User: The target is a putative carbohydrate binding module of glycosyl hydrolase family 98, from Actinomycetes: MKYDVTGDHTKPEMRLGESSWVWQRWGVSIAGQRYTHGVTVHGESSVTIDLNRSCSAYDALVGVDDLTLGLGQVSFSVYADGARLWQSPLVKGGEPAIPVHVNLTGRKTVRLAVEPHTRFDAVAPADWAESKFQCQ

The starting design is a 68-residue minibinder: MKLKERLPLDPHQVKENGKYYDYRLTFYFDENDNPVKLKVERRESGGKDWKDVFEYDKENGKLKELDQ

A model of the two together, with the target as the first chain:
Amino acid sequence: MKYDVTGDHTKPEMRLGESSWVWQRWGVSIAGQRYTHGVTVHGESSVTIDLNRSCSAYDALVGVDDLTLGLGQVSFSVYADGARLWQSPLVKGGEPAIPVHVNLTGRKTVRLAVEPHTRFDAVAPADWAESKFQCQ
Amino acid sequence: MKLKERLPLDPHQVKENGKYYDYRLTFYFDENDNPVKLKVERRESGGKDWKDVFEYDKENGKLKELDQ
Repeated sequence: MKYDVTGDHTKPEMRLGESSWVWQRWGVSIAGQRYTHGVTVHGESSVTIDLNRSCSAYDALVGVDDLTLGLGQVSFSVYADGARLWQSPLVKGGEPAIPVHVNLTGRKTVRLAVEPHTRFDAVAPADWAESKFQCQ
Repeated sequence: MKLKERLPLDPHQVKENGKYYDYRLTFYFDENDNPVKLKVERRESGGKDWKDVFEYDKENGKLKELDQ
């Protein structure tokens, strides 16, 4: 999974400039569970996606990637049109993925955000695993 | 620890106490592609010299802070 659905194209992501075999083989891993779809972002990241009111839902499994060796701590949030629809508790490396489901019917935009607990966490890999929008 | 590959990520800028720092992670893998160590480095943004902040070696279980 090499695609960053939460990507701010002006910020570095895990995949820039590194060995391709790691990304082809490692993928997305949360608490020992591998996932075949999703994106890995920094633990301080934000993306706003224009939905043009064409989407009804967003689903994902969120967590700190196992690349952190259990050291990362972040929270995940989903906003629509400026309102927070969902927020995880503080998620630590090694904890099982948390499912997120949000209703986006009628929403113009969605913002997927990850916020660090401490300064190191800003660079810790965080995953939106099995990330998908239901759109027309 | 057997380090077969290093995977440095592009730096990520963080604002701390009114100053900007670049942070970078380097992941280390064993012969079986398991991650076994990570290292965090930082520099003042615009600077050239990276300094170790901390590193963690899974096999030794030690977190080593090397902050300046």

What is the site like?

Advisor: Every structure and outcome here is computed, with rankings drawn from predicted complexes rather than measured in an assay. The binder lays its strands over the target's hydrophobic Leu67, Leu69, Leu71, Phe120, Val123 and Pro125. The site also includes Trp26, His42 and the charged Arg25, Glu44 and Arg119. Each variant alters the parent sequence, meaning the best binder so far.

User: What happens with Pro8 to Glu and Leu38 to Phe?

Advisor: This variant ranks higher and becomes the parent sequence. On strand 4, Phe38 keeps leucine's contacts with the target's Thr68, Leu69 and Leu71 and adds Phe120, while residue 8 only grazes the target either way. The larger ring plausibly joins two hydrophobic patches, though the pose shifts and neither swap is isolated.

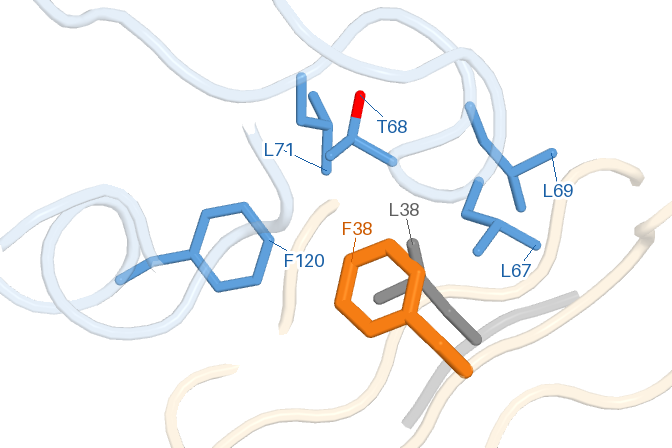
Leu38 to Phe, with the old side chain gray, the new one orange, and target Leu67, Thr68, Leu69, Leu71 and Phe120 blue. Throughout, dashed lines are the polar contacts of just the one model drawn; the text follows the consensus of the predictions, so the two can differ.

User: And Phe54 to Asp with Tyr56 to Trp, on strand 5?

Advisor: The pair is predicted to destabilize the complex greatly. Phe54 rests against the target's Arg119 and Phe120, whereas Asp54 scarcely reaches Phe120. Trp56 keeps target Leu71 but loses Leu69. A short, charged side chain probably suits this greasy surface poorly, although either swap could contribute.

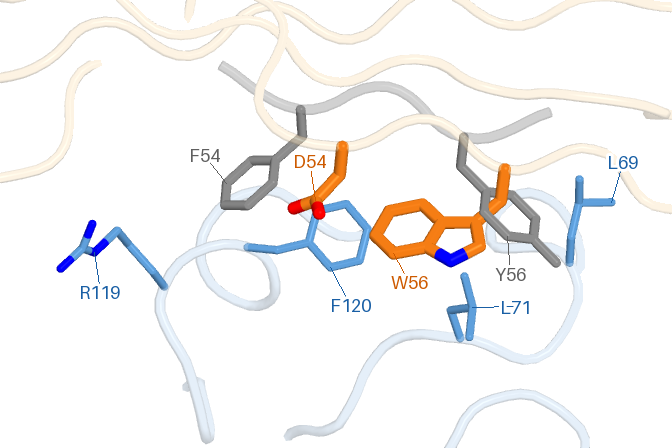
Phe54 to Asp and Tyr56 to Trp beside target Leu69, Leu71, Arg119 and Phe120.

User: What about the loop swaps Asn34 to Lys, Leu66 to Ile and Asp67 to Glu?

Advisor: They underperform in silico. Residues 34 and 66 have no lasting target contact before or after. Asp67 forms a salt bridge with target Arg119 that Glu67 lacks despite its identical charge, so side-chain length may matter.

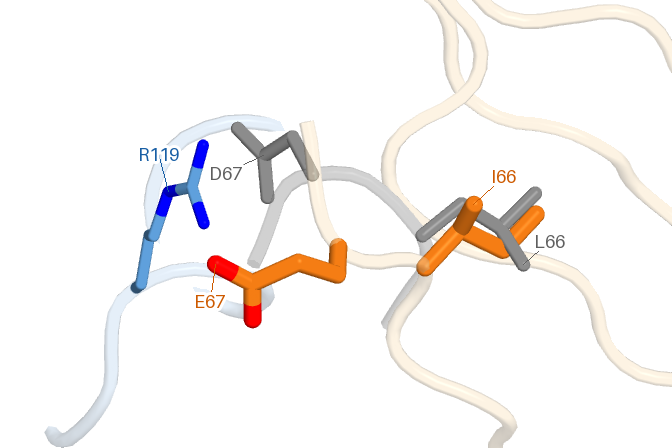
Asp67 to Glu and Leu66 to Ile, with target Arg119.

User: How do Glu5 to Ile and Phe38 to Thr fare?

Advisor: The variant ranks far lower. In the parent sequence, Glu5 on strand 1 touches and hydrogen-bonds to target Trp21, and Phe38 spans the hydrophobic patches. Small, polar threonine seems a poor substitute for that ring, but the binder cannot be placed reliably, so its new contacts are unknown.

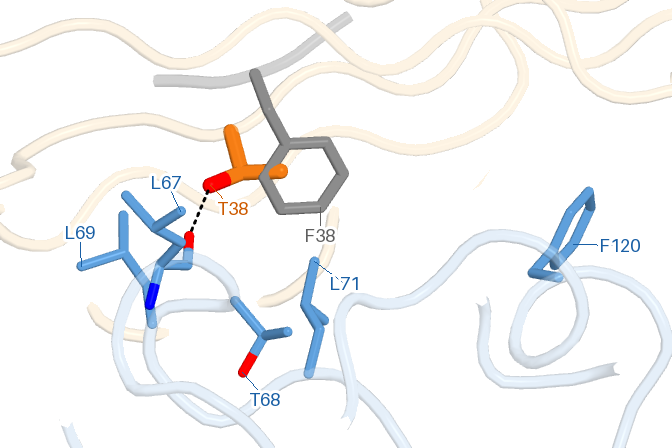
Phe38 to Thr, with target Leu67, Thr68, Leu69, Leu71 and Phe120.

User: What does Leu9 to Val do?

Advisor: The ranking is essentially unchanged, and the parent sequence stays. This loop leucine has no persistent partner, and valine merely brushes the target's Met14 and Arg15.

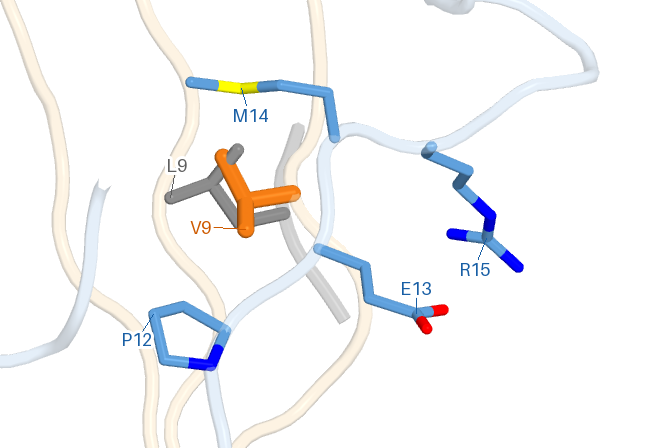
Leu9 to Val, with target Pro12, Glu13, Met14 and Arg15.

User: And Leu9 to Arg with Asp67 to Asn?

Advisor: This one ranks lower. Arg9 only skims the target's Ser19 and Ser20, while neutral Asn67 gives up the salt bridge to Arg119. The pose also moves, taking binder Leu25 and Phe27 off target Pro125, so several losses may contribute.

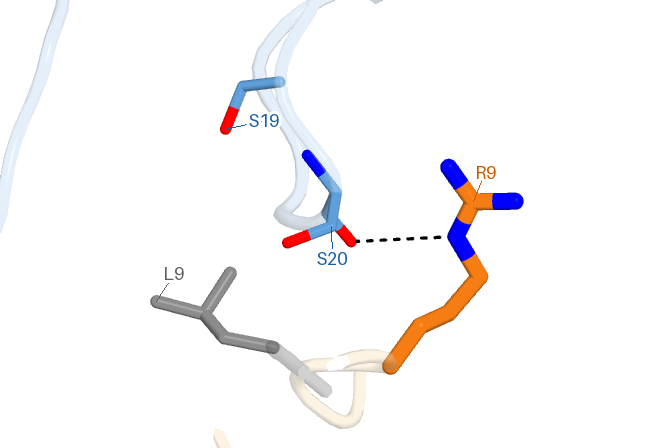
Leu9 to Arg near target Ser19 and Ser20, with the old binder laid onto the new pose.

User: What comes of Phe29 to Ile and Phe54 to Ala?

Advisor: Together they underperform badly in silico. On strand 3, residue 29 trades the target's Val22 and Leu67 for Trp26. Ala54 loses target Arg119 and hardly meets Phe120. Alanine is uncharged, so the missing ring may be what this variant shares with the Asp54 one, though both carry a second swap.

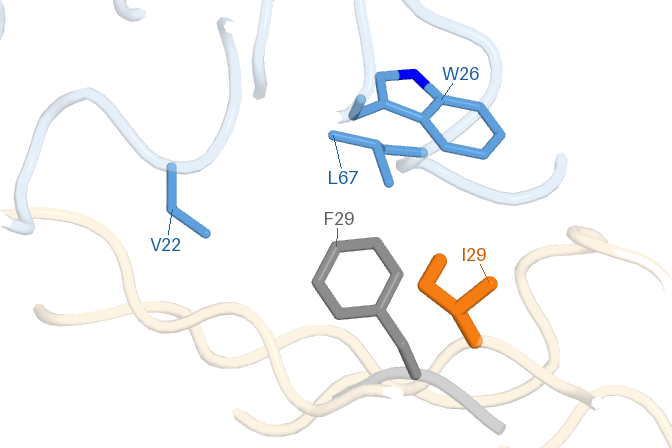
Phe29 to Ile beside target Val22, Trp26 and Leu67.

User: How about Glu5 to Ser, His12 to Phe and Glu41 to Lys?

Advisor: These are predicted to stabilize the complex, and all three enter the parent sequence. On strand 2, Phe12 retains histidine's contact with target His42 and adds Val123, as might suit a more hydrophobic ring. Ser5 lets go of target Trp21, suggesting that contact is dispensable, and residue 41 has no steady partner either way. Phe12 is the likeliest contributor, but it is not tested alone.

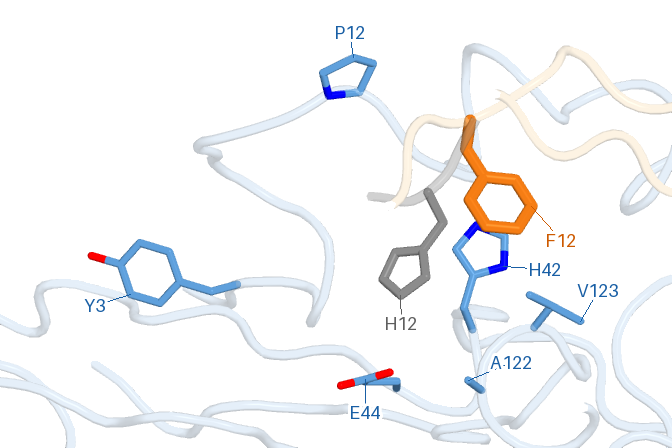
His12 to Phe among target His42, Glu44, Ala122 and Val123.

User: What about Leu7 to Tyr, Phe27 to Lys and Lys37 to Phe?

Advisor: That combination ranks much lower. In a shifted pose, residue 7 moves from the target's Val22 to Arg25 and Trp26, while residue 37 still just grazes Leu69. On strand 3, Lys27 keeps target Leu67 but loses Pro125, and binder Leu25 leaves Val123 and Pro125. Placing a charge on this hydrophobic patch is a plausible cause.

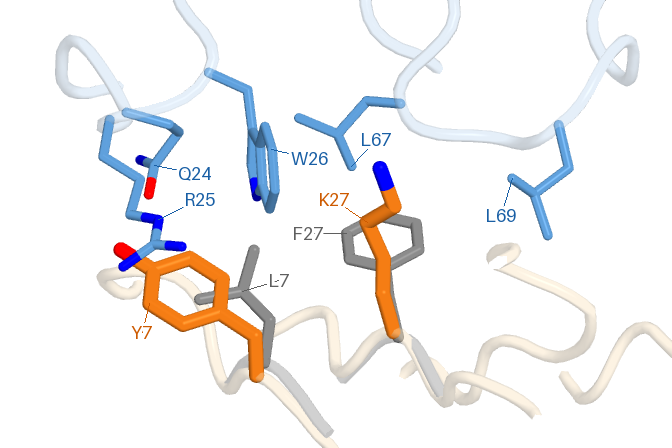
Leu7 to Tyr and Phe27 to Lys near target Arg25, Trp26 and Leu67, with the old binder laid onto the new pose.

User: And Phe27 to Tyr with Tyr56 to Met?

Advisor: A large destabilization is predicted. Met56 preserves the contacts with target Leu69 and Leu71. Tyr27 holds target Leu67 but loses Pro125, and binder Leu25 again leaves Val123 and Pro125. Even an added hydroxyl may be unwelcome at position 27, though Met56 could share the blame.

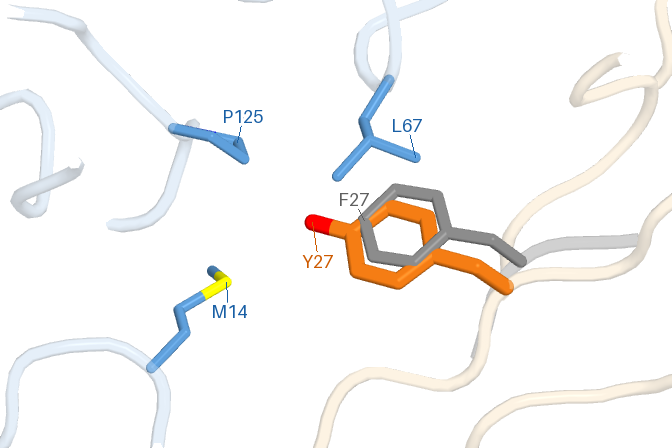
Phe27 to Tyr beside target Met14, Leu67 and Pro125.

User: What do Asp33 to Tyr and Pro35 to Phe do in their loop?

Advisor: They underperform by a wide margin in silico. Tyr33 forfeits the salt bridge to target Arg25. Where proline meets the target's Trp26 and Leu69, Phe35 meets only Leu69. The pose shifts and strand 3 loses target Pro125, perhaps because the bulky rings reshape a loop that proline helps to fix.

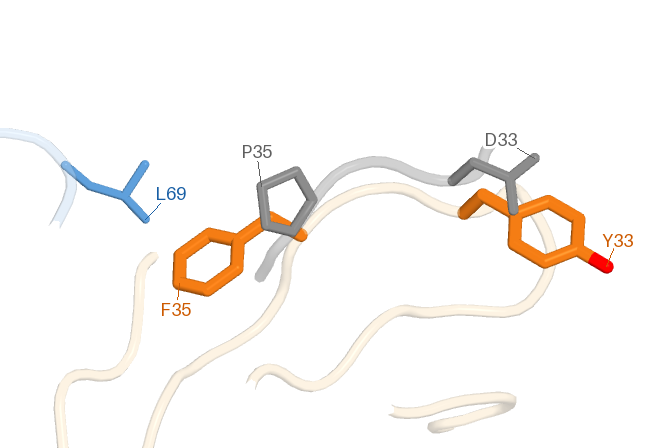
Asp33 to Tyr and Pro35 to Phe near target Leu69, with the old binder laid onto the new pose.

User: How does Glu8 to Pro with Asp67 to Glu compare?

Advisor: It ranks lower. Neither residue at position 8 engages the target steadily, while Glu67 reduces the salt bridge with target Arg119 to a glancing touch. That again points toward aspartate's geometry.

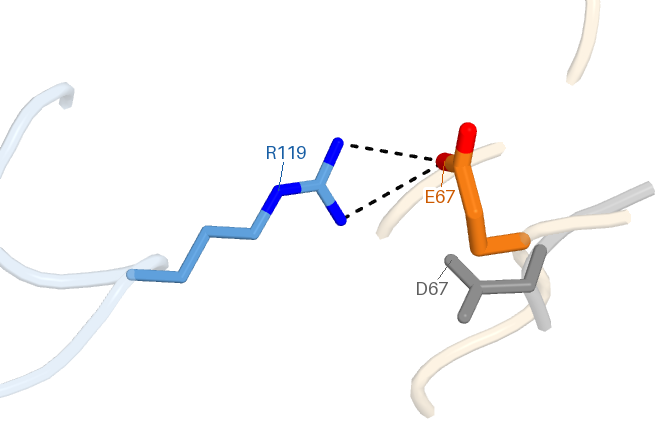
Asp67 to Glu, with target Arg119.

User: And Asp67 to Leu alone?

Advisor: The swap is predicted to destabilize the complex. Leucine cannot pair with the charge of target Arg119 and barely reaches it, and the bridge from binder Asp33 to target Arg25 also disappears. Here the cost traces to position 67 itself.

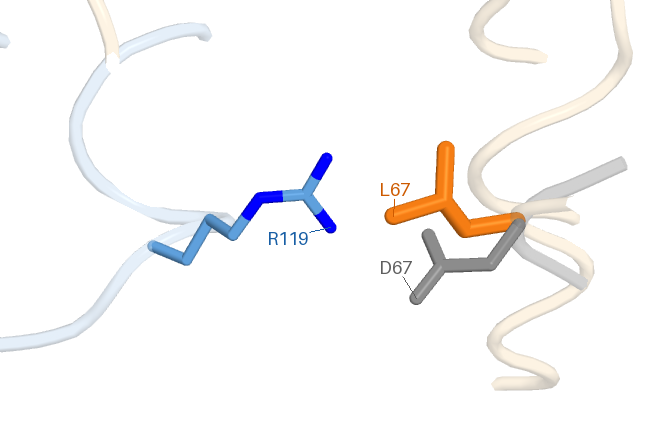
Asp67 to Leu near target Arg119, with the old binder laid onto the new pose.

User: What about Asp10 to Lys?

Advisor: It ranks about level and is not kept. In this loop, Asp10 sits near the like-charged target Glu18, whereas Lys10 forms a salt bridge with target Glu13. That looks favorable, so the contacts do not explain the flat result.

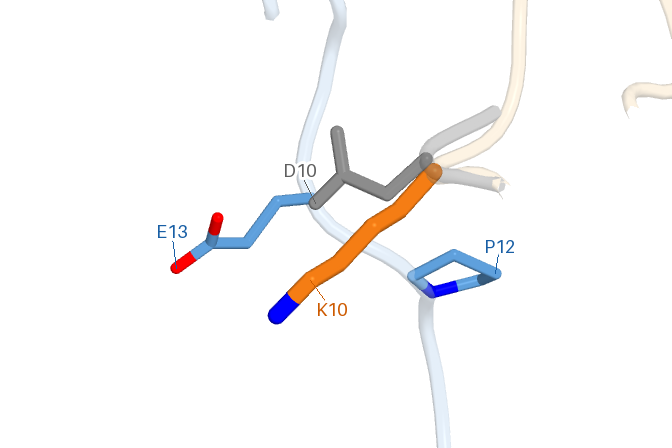
Asp10 to Lys near target Pro12 and Glu13, with the old binder laid onto the new pose.

User: How does Val14 to Arg fare?

Advisor: It outperforms the parent sequence in silico and replaces it. Valine on strand 2 makes no lasting contact, but the long, positive arginine reaches target Glu44 to form a salt bridge. That pairing probably explains the gain, which comes even as the pose shifts and binder Asp33 loses its bridge to target Arg25.

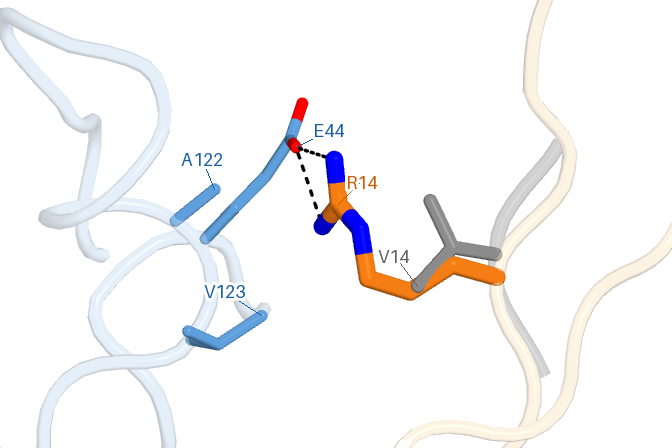
Val14 to Arg beside target Glu44, Ala122 and Val123.

User: What happens with Leu9 to Met, Arg14 to Val and Phe54 to Asp?

Advisor: The variant ranks far lower. Leu9, which by now rests on target Val22, gives way to a methionine with no steady partner. Val14 drops the bridge to target Glu44, and Asp54 loses nearly all contact with target Arg119 and Phe120. Earlier variants suggest that positions 14 and 54 both contribute.

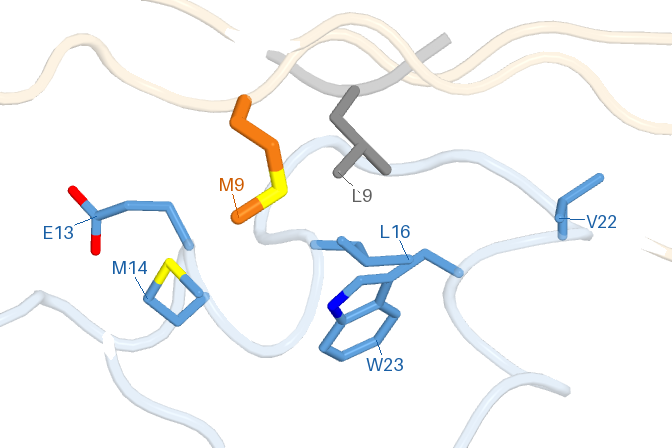
Leu9 to Met, with target Glu13, Met14, Leu16, Val22 and Trp23.

User: And Leu7 to Met with Tyr23 to Trp?

Advisor: This pair ranks higher and is carried forward. On strand 1, Leu7 only brushes target Arg25, whereas flexible Met7 lies against Gln24, Arg25, Trp26 and Leu67. Binder residue 23, on strand 3, contacts target Val123 with either ring, and binder Glu16 gains a salt bridge to target Arg119. The contacts point to Met7, but the swaps are not separated.

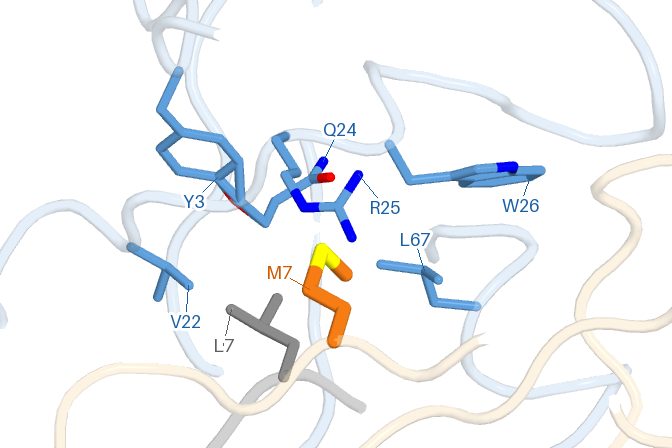
Leu7 to Met among target Val22, Gln24, Arg25, Trp26 and Leu67.

User: Which design is best overall?

Advisor: That variant, which ranks far above the start and has a confidently predicted interface: MKLKSRMELDPFQRKENGKYYDWRLTFYFDENDNPVKFKVKRRESGGKDWKDVFEYDKENGKLKELDQ

It carries Glu5 to Ser, Leu7 to Met, Pro8 to Glu, His12 to Phe, Val14 to Arg, Tyr23 to Trp, Leu38 to Phe and Glu41 to Lys.

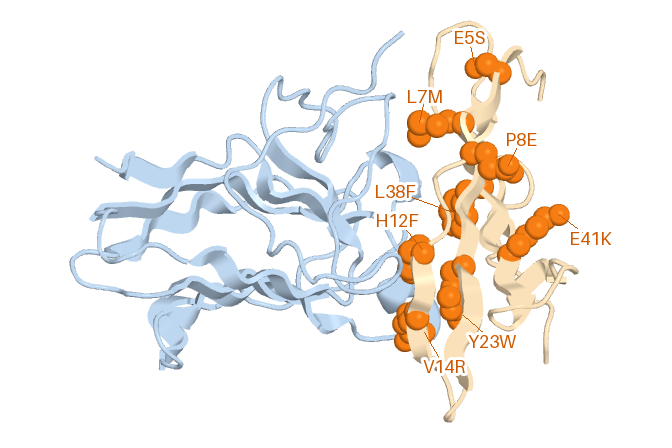
The final complex, with the target pale blue, the binder pale orange and side chains that differ from the start as orange spheres.

User: So what does this target want from a binder?

Advisor: The predictions favor a hydrophobic, largely aromatic face. Binder Phe38, Phe54 and Tyr56 together cover the target's Leu69, Leu71 and Phe120, while binder Leu25 and Phe27 cover Pro125. Binder Phe12 and Trp23 meet target Val123, and binder Met7, Phe29 and Pro35 meet target Trp26 and Leu67. Support for these comes from contacts and combined swaps, so individual contributions remain inferred.

Single swaps support two charges on the binder: arginine at 14 for target Glu44, and aspartate at 67 for target Arg119. A new salt bridge is no guarantee, as binder Lys10 shows.

The predictions favor avoiding small or polar replacements at binder positions 38 and 54, a charge or hydroxyl at 27, bulky rings at 33 and 35 together, and replacing Asp67, even with glutamate.